# Nanobody swaps against an Aliivibrio HPt domain-containing protein

Target, an HPt domain-containing protein from Aliivibrio: MINIEMLDDMFGGDKEITQQLFELYLEENATTGDIILTQYESNDLSALFHTSHTLSGALGNLCEMDILPKIKEIEAAAKTENTPNKETIDTVIEGLNKIKEQMRNHLSS

Starting nanobody, numbered sequentially along its chain: QLQLVESGGGLVQAGGSMRLSCAASRNIGNDLVGWHRQAPGKQRELVAKIRRGTPDYADSVKGRFTISRDNTKNTVYLQMNSLKVEDTAVYYCAAIDHRTIEAYWGQGTQVTVSS

Predicted structure:
């Protein structure tokens, strides 16, 4: 989950910038969970590394604290040409859906 | 890394016009770029933002300000018309990298509108 209070504090309480971060993330990552699953199922470890690396950077910058270690597990396995654990993939996909819902709820409040 | 440099600020009489520029050190065509302003003793507020040619404006500036970009120059503009004393502020350019979701800010440019 995103630590929204920490993220807002990083920008001096500027809630408009946090909203812009969420809007941009949602536009760019609406289907990233589906992409990860497809890459995993086809054993495309090069693509899985690239996707997980980019996602790790974005969620790190958003103060995400719960699934980020699992994304880094996927990245590390793919970097060394090893298939990640299915449980780790499933955890990340579920977490990404919860993050999208968190962001959408924040934007509609 | 992304560097943003604002220019075009200064002193202008009410009813006048001014154009601000935000020059970026790399291509920002897919990034979310915005102008924010902060008047003395006030909170910083969004003025206008643009991504891929789709602008959005604060209510207080709709119809008077226009945000636009020139991707060949990595530059975003804020055209300010019908300026009011209330528009007096430091104007900041901000960009959010579309891949890393990281925000970058310029140092600001002063706009002073005299009556």
């Amino acid at each position: 989950m995103i630590n929204i209070e920490m993220l807002d504090d990083m920008f001096g309480g500027d809630k408009e910038i946090t909203q812009q971060l969420f809007e941009l993330y949602l536009e760019e990552n609406a289907t990233t969970g589906d992409i990860i699953l497809t890459q995993y199922e086809s054993n495309d470890l090069s693509a899985l590394f690239h996707t997980s690396h980019t996602l790790s950077g974005a969620l790190g910058n958003l103060c995400e604290m719960d699934i980020l270690p699992k994304i880094k597990e996927i990245e590390a396995a793919a970097k060394t040409e090893n298939t990640p654990n299915k449980e780790t993939i499933d955890t990340v996909i579920e977490g990404l859906n919860k993050i999208k819902e968190q962001m959408r709820n924040h934007l509609s409040s | 890394q992304l560097q943003l440099v604002e220019s075009g600020g200064g002193l202008v009489q009410a009813g006048g016009s001014m154009r601000l520029s935000c020059a970026a050190s790399r291509n920002i065509g897919n990034d979310l770029v915005g102008w924010h302003r902060q008047a003395p003793g006030k909170q910083r507020e969004l003025v206008a933002k643009i991504r891929r040619g789709t602008p959005d404006y604060a209510d207080s500036v709709k119809g008077r300000f226009t945000i636009s970009r020139d991707n060949t120059k990595n530059t975003v503009y804020l055209q300010m018309n019908s300026l009011k004393v209330e528009d007096t502020a430091v104007y900041y350019c901000a960009a959010i990298d579309h891949r890393t979701i990281e925000a970058y800010w310029g140092q600001g440019t002063q706009v002073t509108v005299s009556s």

All structures and outcomes here are predictions from a modelled interface, not measurements.

## Trial 1: P55T/R99L/I101M

Problem: How does the starting design respond to P55T in CDR2 together with R99L/I101M in CDR3?

Solution: The modelled interaction gets stronger, and all three swaps are kept. Binder R99 only grazes the target, whereas L99 rests against target T54. M101 retains the isoleucine's contacts with the largely hydrophobic target residues L24, Y25, A58 and L62, but not L21. Position 55 has no steady contact either way, so CDR3 is the likelier source of the gain, though no swap is isolated.

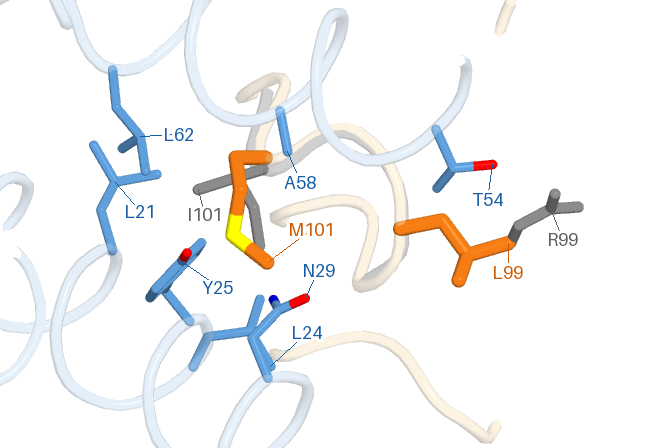
I101M and R99L near target L24, Y25, T54 and A58, with old side chains gray, new ones orange and target residues blue. The close-ups each come from a single predicted structure, whose polar contacts are dashed; some don't hold up in repeat predictions, and the text doesn't count them.

## Trial 2: I28V/K49P

Problem: What follows from a smaller side chain in CDR1 and a proline in CDR2?

Solution: The variant outperforms the best design so far in silico and replaces it. Binder position 49 trades a salt bridge with target E23 for packing against Q20, while position 28 still lacks a steady contact. Binder R52 gains a salt bridge to target E27, and binder L46 a backbone hydrogen bond to target D14, so the benefit may be indirect.

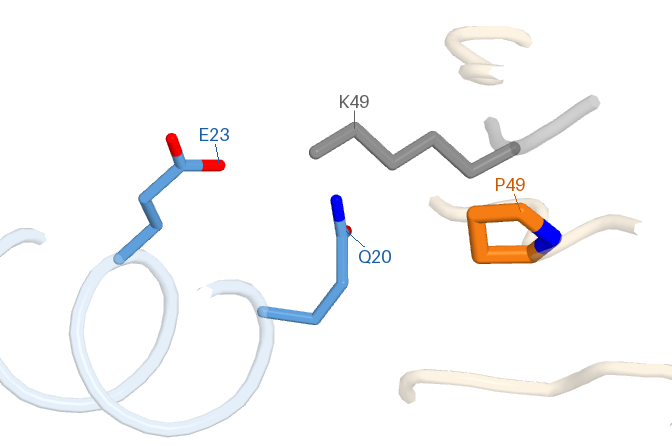
K49P beside target Q20 and E23.

## Trial 3: R51F/R52H

Problem: What happens when rings replace the neighboring CDR2 arginines?

Solution: The modelled interaction gets much weaker, and no reliable pose emerges. Both arginines form salt bridges with target E27 and E28. Phenylalanine is neutral and histidine mostly so, making lost charge pairing a likely cause.

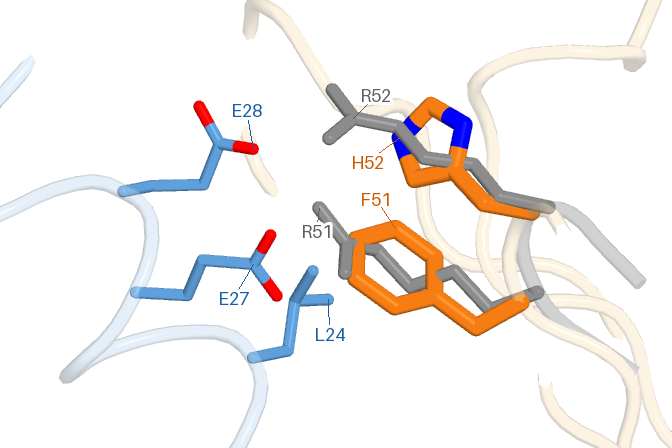
R51F and R52H laid onto the earlier pose, near target L24, E27 and E28.

## Trial 4: T100Y/M101V

Problem: CDR3 grows at position 100 and shrinks at 101. How does the design fare?

Solution: It underperforms by a wide margin in silico. Binder Y100 preserves the backbone hydrogen bond to target N61 and adds packing against T54 and G57. V101 touches target L21 but loses L24 and Y25, suggesting that valine is too short, although the tyrosine may share the blame.

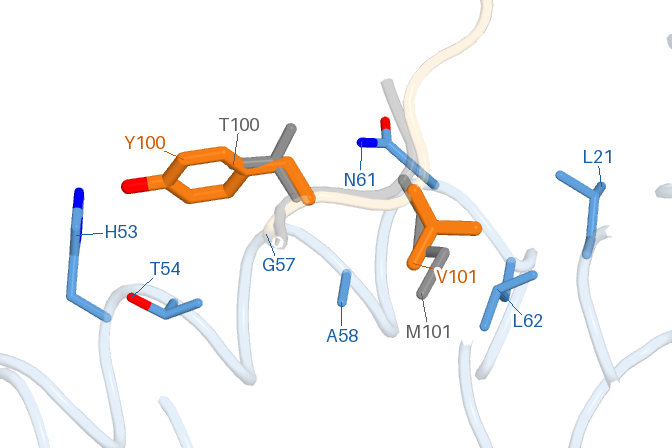
M101V and T100Y among target L21, T54, G57, A58, N61 and L62.

## Trial 5: P49N/R51F/L99Y

Problem: What comes of asparagine and phenylalanine in CDR2, plus tyrosine in CDR3?

Solution: The result is a far weaker modelled interaction. Binder F51 lies against target L24 and E27 but cannot reproduce the arginine's salt bridges to E27 and E28, plausibly the main cost. N49 only brushes target Q20, where proline packs, and Y99 settles against target T54.

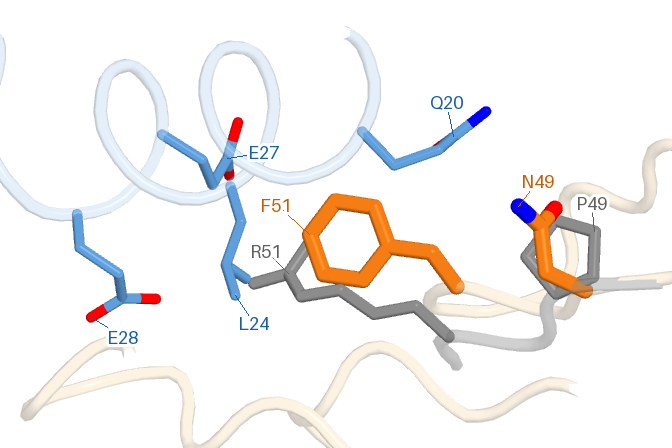
R51F and P49N with target Q20, L24, E27 and E28.

## Trial 6: P49K/H98F/M101V

Problem: Lysine returns to CDR2 while CDR3 takes phenylalanine and valine. What is predicted?

Solution: This combination greatly underperforms in silico. Binder K49 regains its salt bridge to target E23, and F98 covers target L24 and E28 as histidine does. V101 again loses target L24 and Y25. That repeat makes valine a suspect, without separating it from the other swaps.

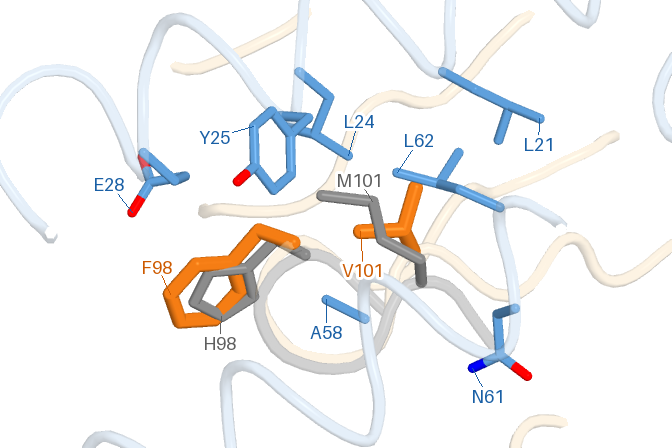
M101V and H98F near target L21, L24, Y25, E28, A58 and L62.

## Trial 7: R51W/I96W/H98K

Problem: What is the effect of a tryptophan in each of CDR2 and CDR3, with lysine at 98?

Solution: The modelled interaction weakens sharply, and the binder cannot be placed with confidence. W51 lacks the charge that pairs with target E27 and E28. W96 may also be too bulky where isoleucine fits against target F11, L21 and L24.

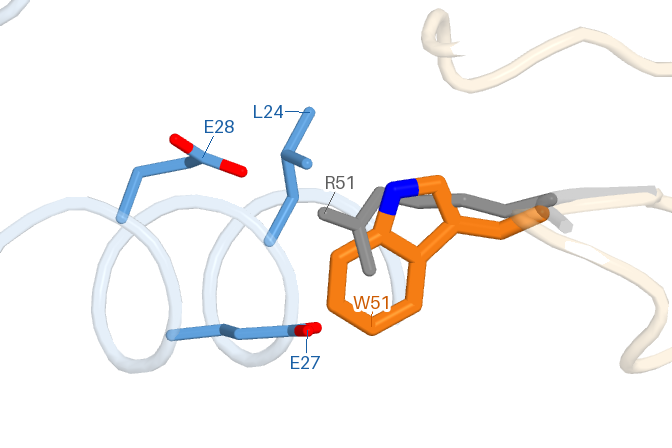
R51W overlaid on the earlier pose beside target L24, E27 and E28.

## Trial 8: L32N/L99R

Problem: Leucines in CDR1 and CDR3 give way to polar residues. With what result?

Solution: In silico the variant underperforms severely, with no dependable pose. Binder L32 sits against target Q20, while L99 only skims the target. Since the starting design accommodates R99, the loss of nonpolar packing at 32 may matter more.

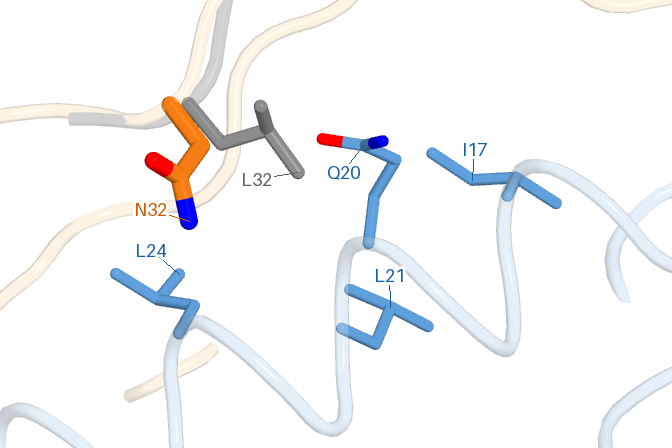
L32N superimposed on the earlier pose, with target I17, Q20, L21 and L24.

## Trial 9: T100F/M101V

Problem: How does valine at 101 do with phenylalanine as its CDR3 neighbor?

Solution: The modelled interaction becomes far weaker. The pose is too uncertain to reveal new contacts. Valine may again fall short of target L24 and Y25, and a large ring may fit poorly beside target N61.

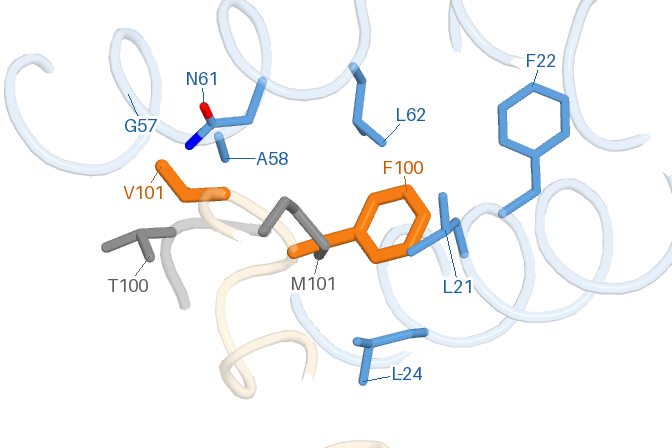
M101V and T100F placed on the earlier pose, near target L24, G57, A58, N61 and L62.

## Trial 10: L32T/M101F

Problem: What if position 101 turns aromatic and CDR1 takes a threonine?

Solution: The pair underperforms heavily in silico. Binder F101 keeps the methionine's partners and adds target L21, but T32 has only glancing contact with target Q20 and L24. Binder R51 also loses its salt bridge to target E28, and binder I96 leaves target F11. Extra bulk at 101 or poorer packing at 32 may shift the interface.

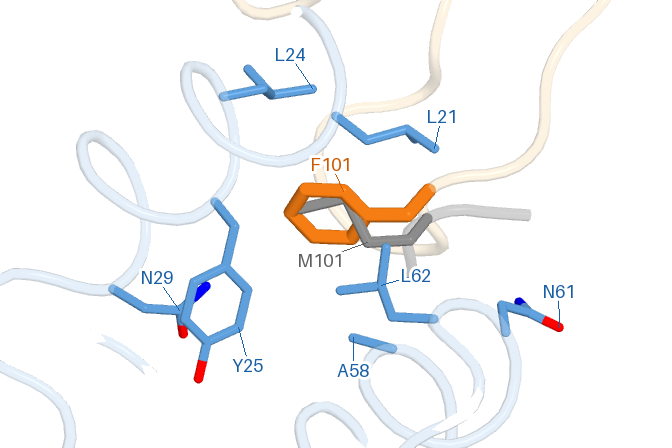
M101F amid target L21, L24, Y25, A58 and L62.

## Trial 11: L32M/A103F

Problem: What do longer nonpolar side chains in CDR1 and CDR3 do?

Solution: The modelled interaction stays about the same, and the swaps are not kept. Binder M32 reaches target L24 as well as Q20, and F103 reaches target I17 as well as F11. Losses may offset these additions, as binder H36 parts from target I17 and binder P49 from target Q20.

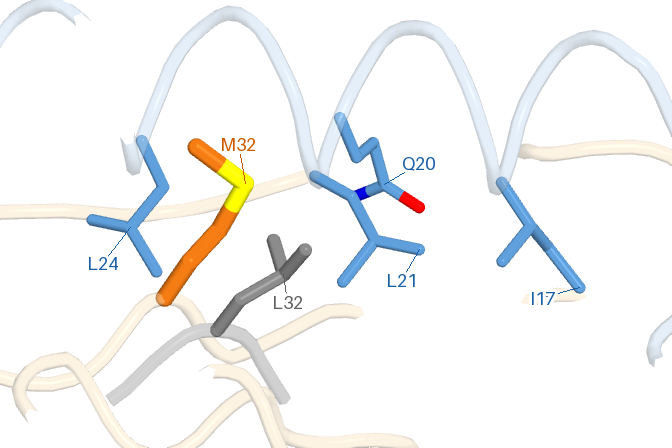
L32M next to target I17, Q20, L21 and L24.

## Trial 12: L32K/R51K

Problem: How does the binder fare with lysine at both 32 in CDR1 and 51 in CDR2?

Solution: It underperforms the best design so far by a large margin in silico. Binder K32 adds a salt bridge to target E23. K51 pairs with target E27 but gives up L24 and E28. Charge alone may not replace arginine's longer reach and broad guanidinium group, though K32 could also pay a price for lying near hydrophobic residues.

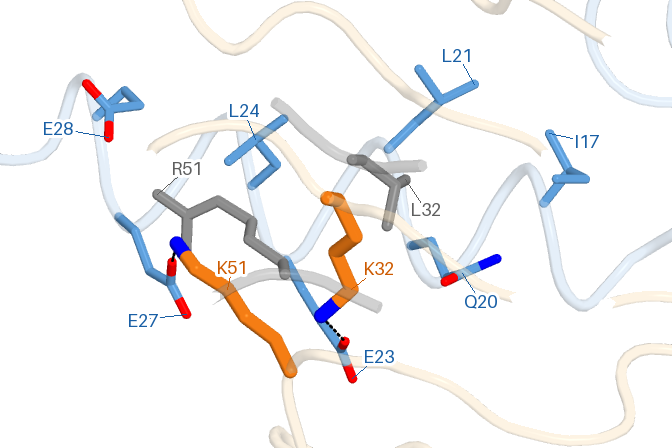
L32K and R51K facing target Q20, E23, L24, E27 and E28.

## Trial 13: H98F/A103V

Problem: Two CDR3 positions become more hydrophobic. What is the outcome?

Solution: The modelled interaction gets stronger, making this the best design so far. Binder F98 keeps the histidine's contacts with target L24 and E28, while V103 extends from target F11 to L21. Binder L46 and I96 also gain packing against target Q20. A closer nonpolar fit is a reasonable explanation, but neither swap can take sole credit.

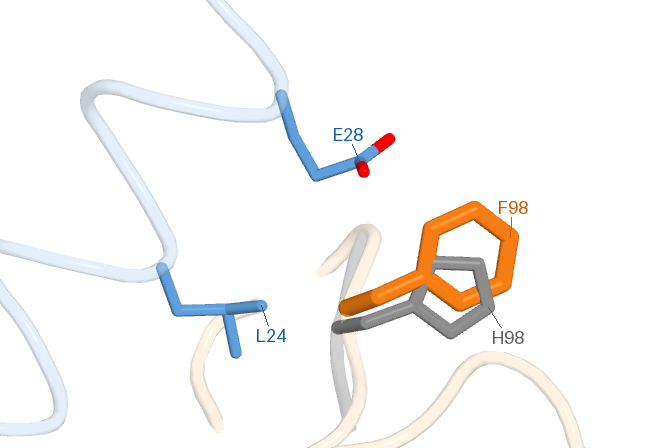
H98F against target L24 and E28.

## Trial 14: R52K/F98M

Problem: What changes with lysine at 52 in CDR2 and methionine at 98 in CDR3?

Solution: The variant falls far behind in silico. Binder K52 pairs with target E27 instead of E28, and M98 keeps target L24 but loses E28. Binder R51 loses its own salt bridge to that glutamate. Although binder L99 now touches it, the pattern suggests that target E28 needs a positive partner.

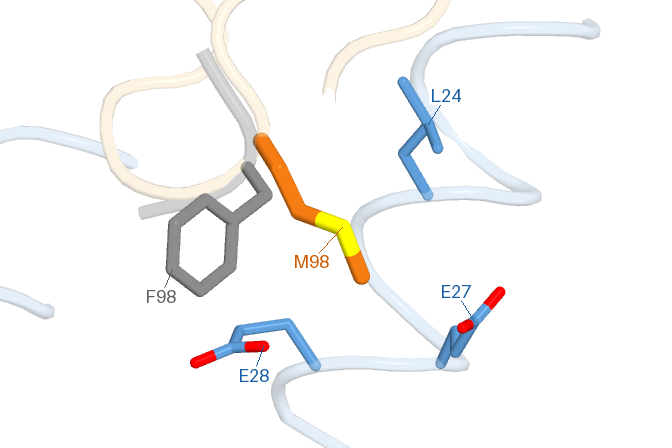
F98M beside target L24, E27 and E28.

## Trial 15: T100V/M101W

Problem: How does CDR3 take to valine followed by tryptophan?

Solution: The modelled interaction gets much weaker, leaving no trustworthy pose. Tryptophan may overfill the methionine's site among target L24, Y25, A58 and L62. Binder T100 bonds to target N61 through backbone, so that contact does not show whether losing its hydroxyl matters.

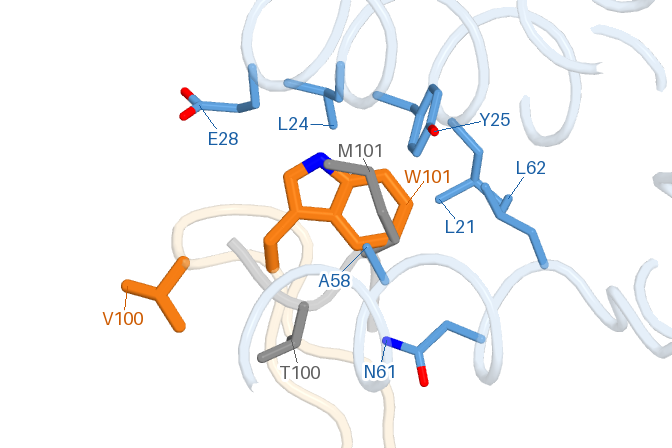
M101W and T100V with target L24, Y25, A58, N61 and L62.

## Trial 16: R51N/T100L/V103L

Problem: CDR2 receives an asparagine and CDR3 two leucines. Where does that leave the design?

Solution: It underperforms steeply in silico, and its placement is uncertain. Short, neutral N51 cannot form salt bridges with target E27 and E28, which is one likely cause. The leucines' effects near target N61 and F11 cannot be separated from it.

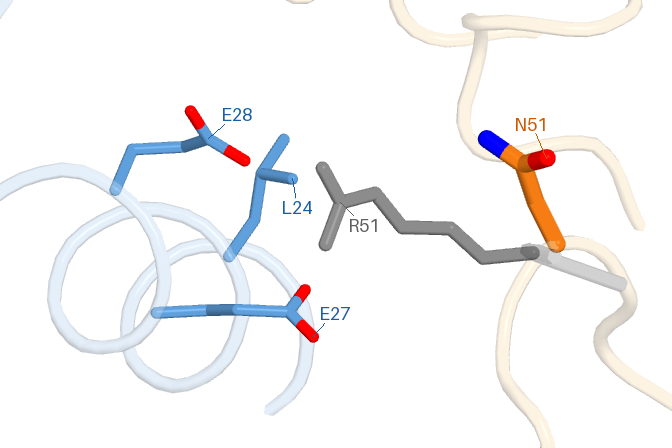
R51N near target L24, E27 and E28.

## Trial 17: L32H/R52E

Problem: What results from histidine in CDR1 and a charge reversal in CDR2?

Solution: The modelled interaction is far weaker. Binder H32 hydrogen-bonds to target Q20 and adds packing against L24. E52, however, puts a negative charge beside target E28 in place of a salt bridge, and that repulsion probably outweighs the additions.

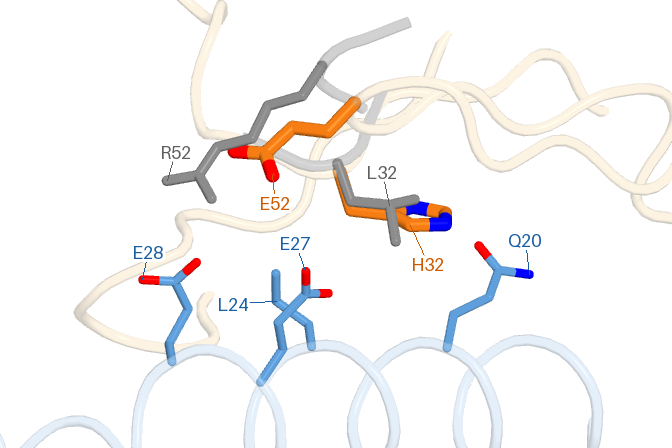
L32H and R52E opposite target Q20, L24, E27 and E28.

## Trial 18: D97N/T100N/M101I

Problem: What happens when CDR3 gains two asparagines and recovers its original isoleucine?

Solution: The variant underperforms in silico, though not drastically. Binder position 97 still just skirts target L24, and N100 keeps the backbone hydrogen bond to target N61. I101 covers the methionine's partners plus target L21. Binder F98 loses target L24, but otherwise the contacts explain little.

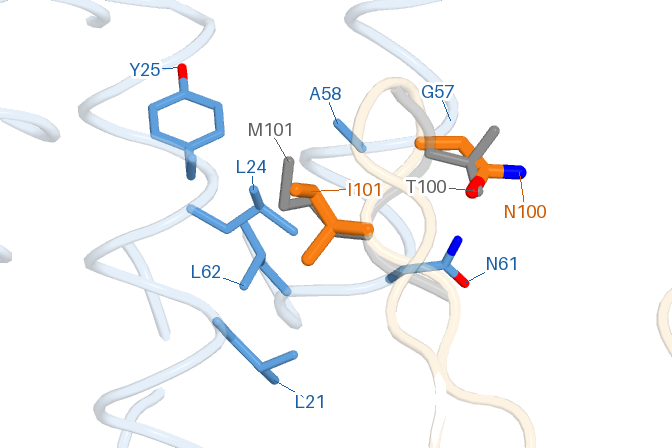
M101I and T100N among target L21, L24, Y25, A58, N61 and L62.

## Trial 19: R51N/V103Y

Problem: How does asparagine at 51 in CDR2 combine with tyrosine at 103 in CDR3?

Solution: Together they make the modelled interaction much weaker. Binder N51 hydrogen-bonds to target E27 but loses the arginine's salt bridges and its packing against target L24. Y103 keeps target F11 and exchanges L21 for I17. A similar ring at 103 is tolerated in trial 11, which points toward position 51.

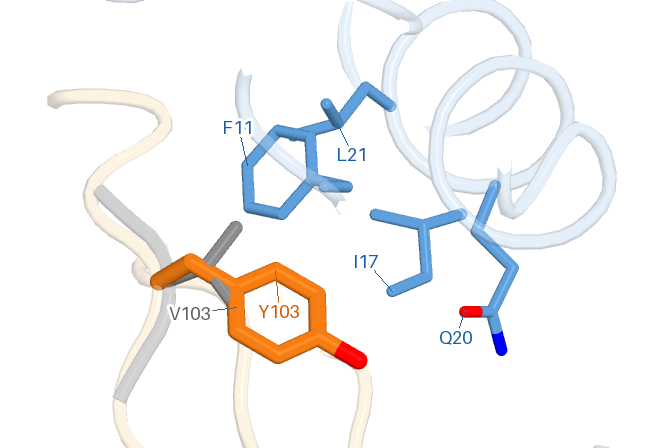
V103Y beside target F11, I17, Q20 and L21.

## The final design and what this target wants

The overall best comes from trial 13 and far outperforms the start in silico, with a confidently predicted interface. It carries I28V/K49P/P55T/H98F/R99L/I101M/A103V.

Final sequence: QLQLVESGGGLVQAGGSMRLSCAASRNVGNDLVGWHRQAPGKQRELVAPIRRGTTDYADSVKGRFTISRDNTKNTVYLQMNSLKVEDTAVYYCAAIDFLTMEVYWGQGTQVTVSS

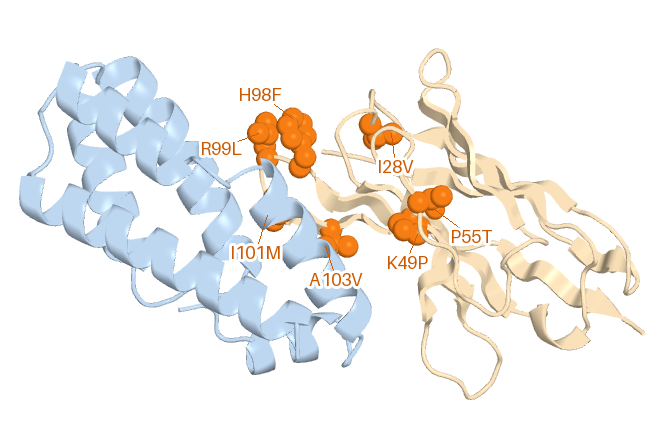
The whole final complex, with the target pale blue, the binder pale orange and side chains that differ from the start as orange spheres.

The predictions favor arginine at binder positions 51 and 52, facing the acidic target pair E27 and E28. Every variant that replaces either one does far worse in silico, even with lysine. Swaps always come in groups, however, so each single-position preference is an inference.

Beside those charges, the predictions favor a hydrophobic CDR3. Binder I96 lies against target Q20, L21 and L24, F98 against target L24 and E28, L99 against target T54, and V103 against target F11 and L21. Flexible M101 appears best suited to target L24, Y25, A58 and L62, while T100 makes a backbone hydrogen bond to target N61. Binder L32, L46 and W105 complete the interface along target E16, I17 and Q20.

The modelled results argue against neutral or acidic residues at binder positions 51 and 52, polar residues at 32, and either valine or large rings at 101. They favor preserving the arginine salt bridges and the nonpolar fit together over adding contacts at the expense of either.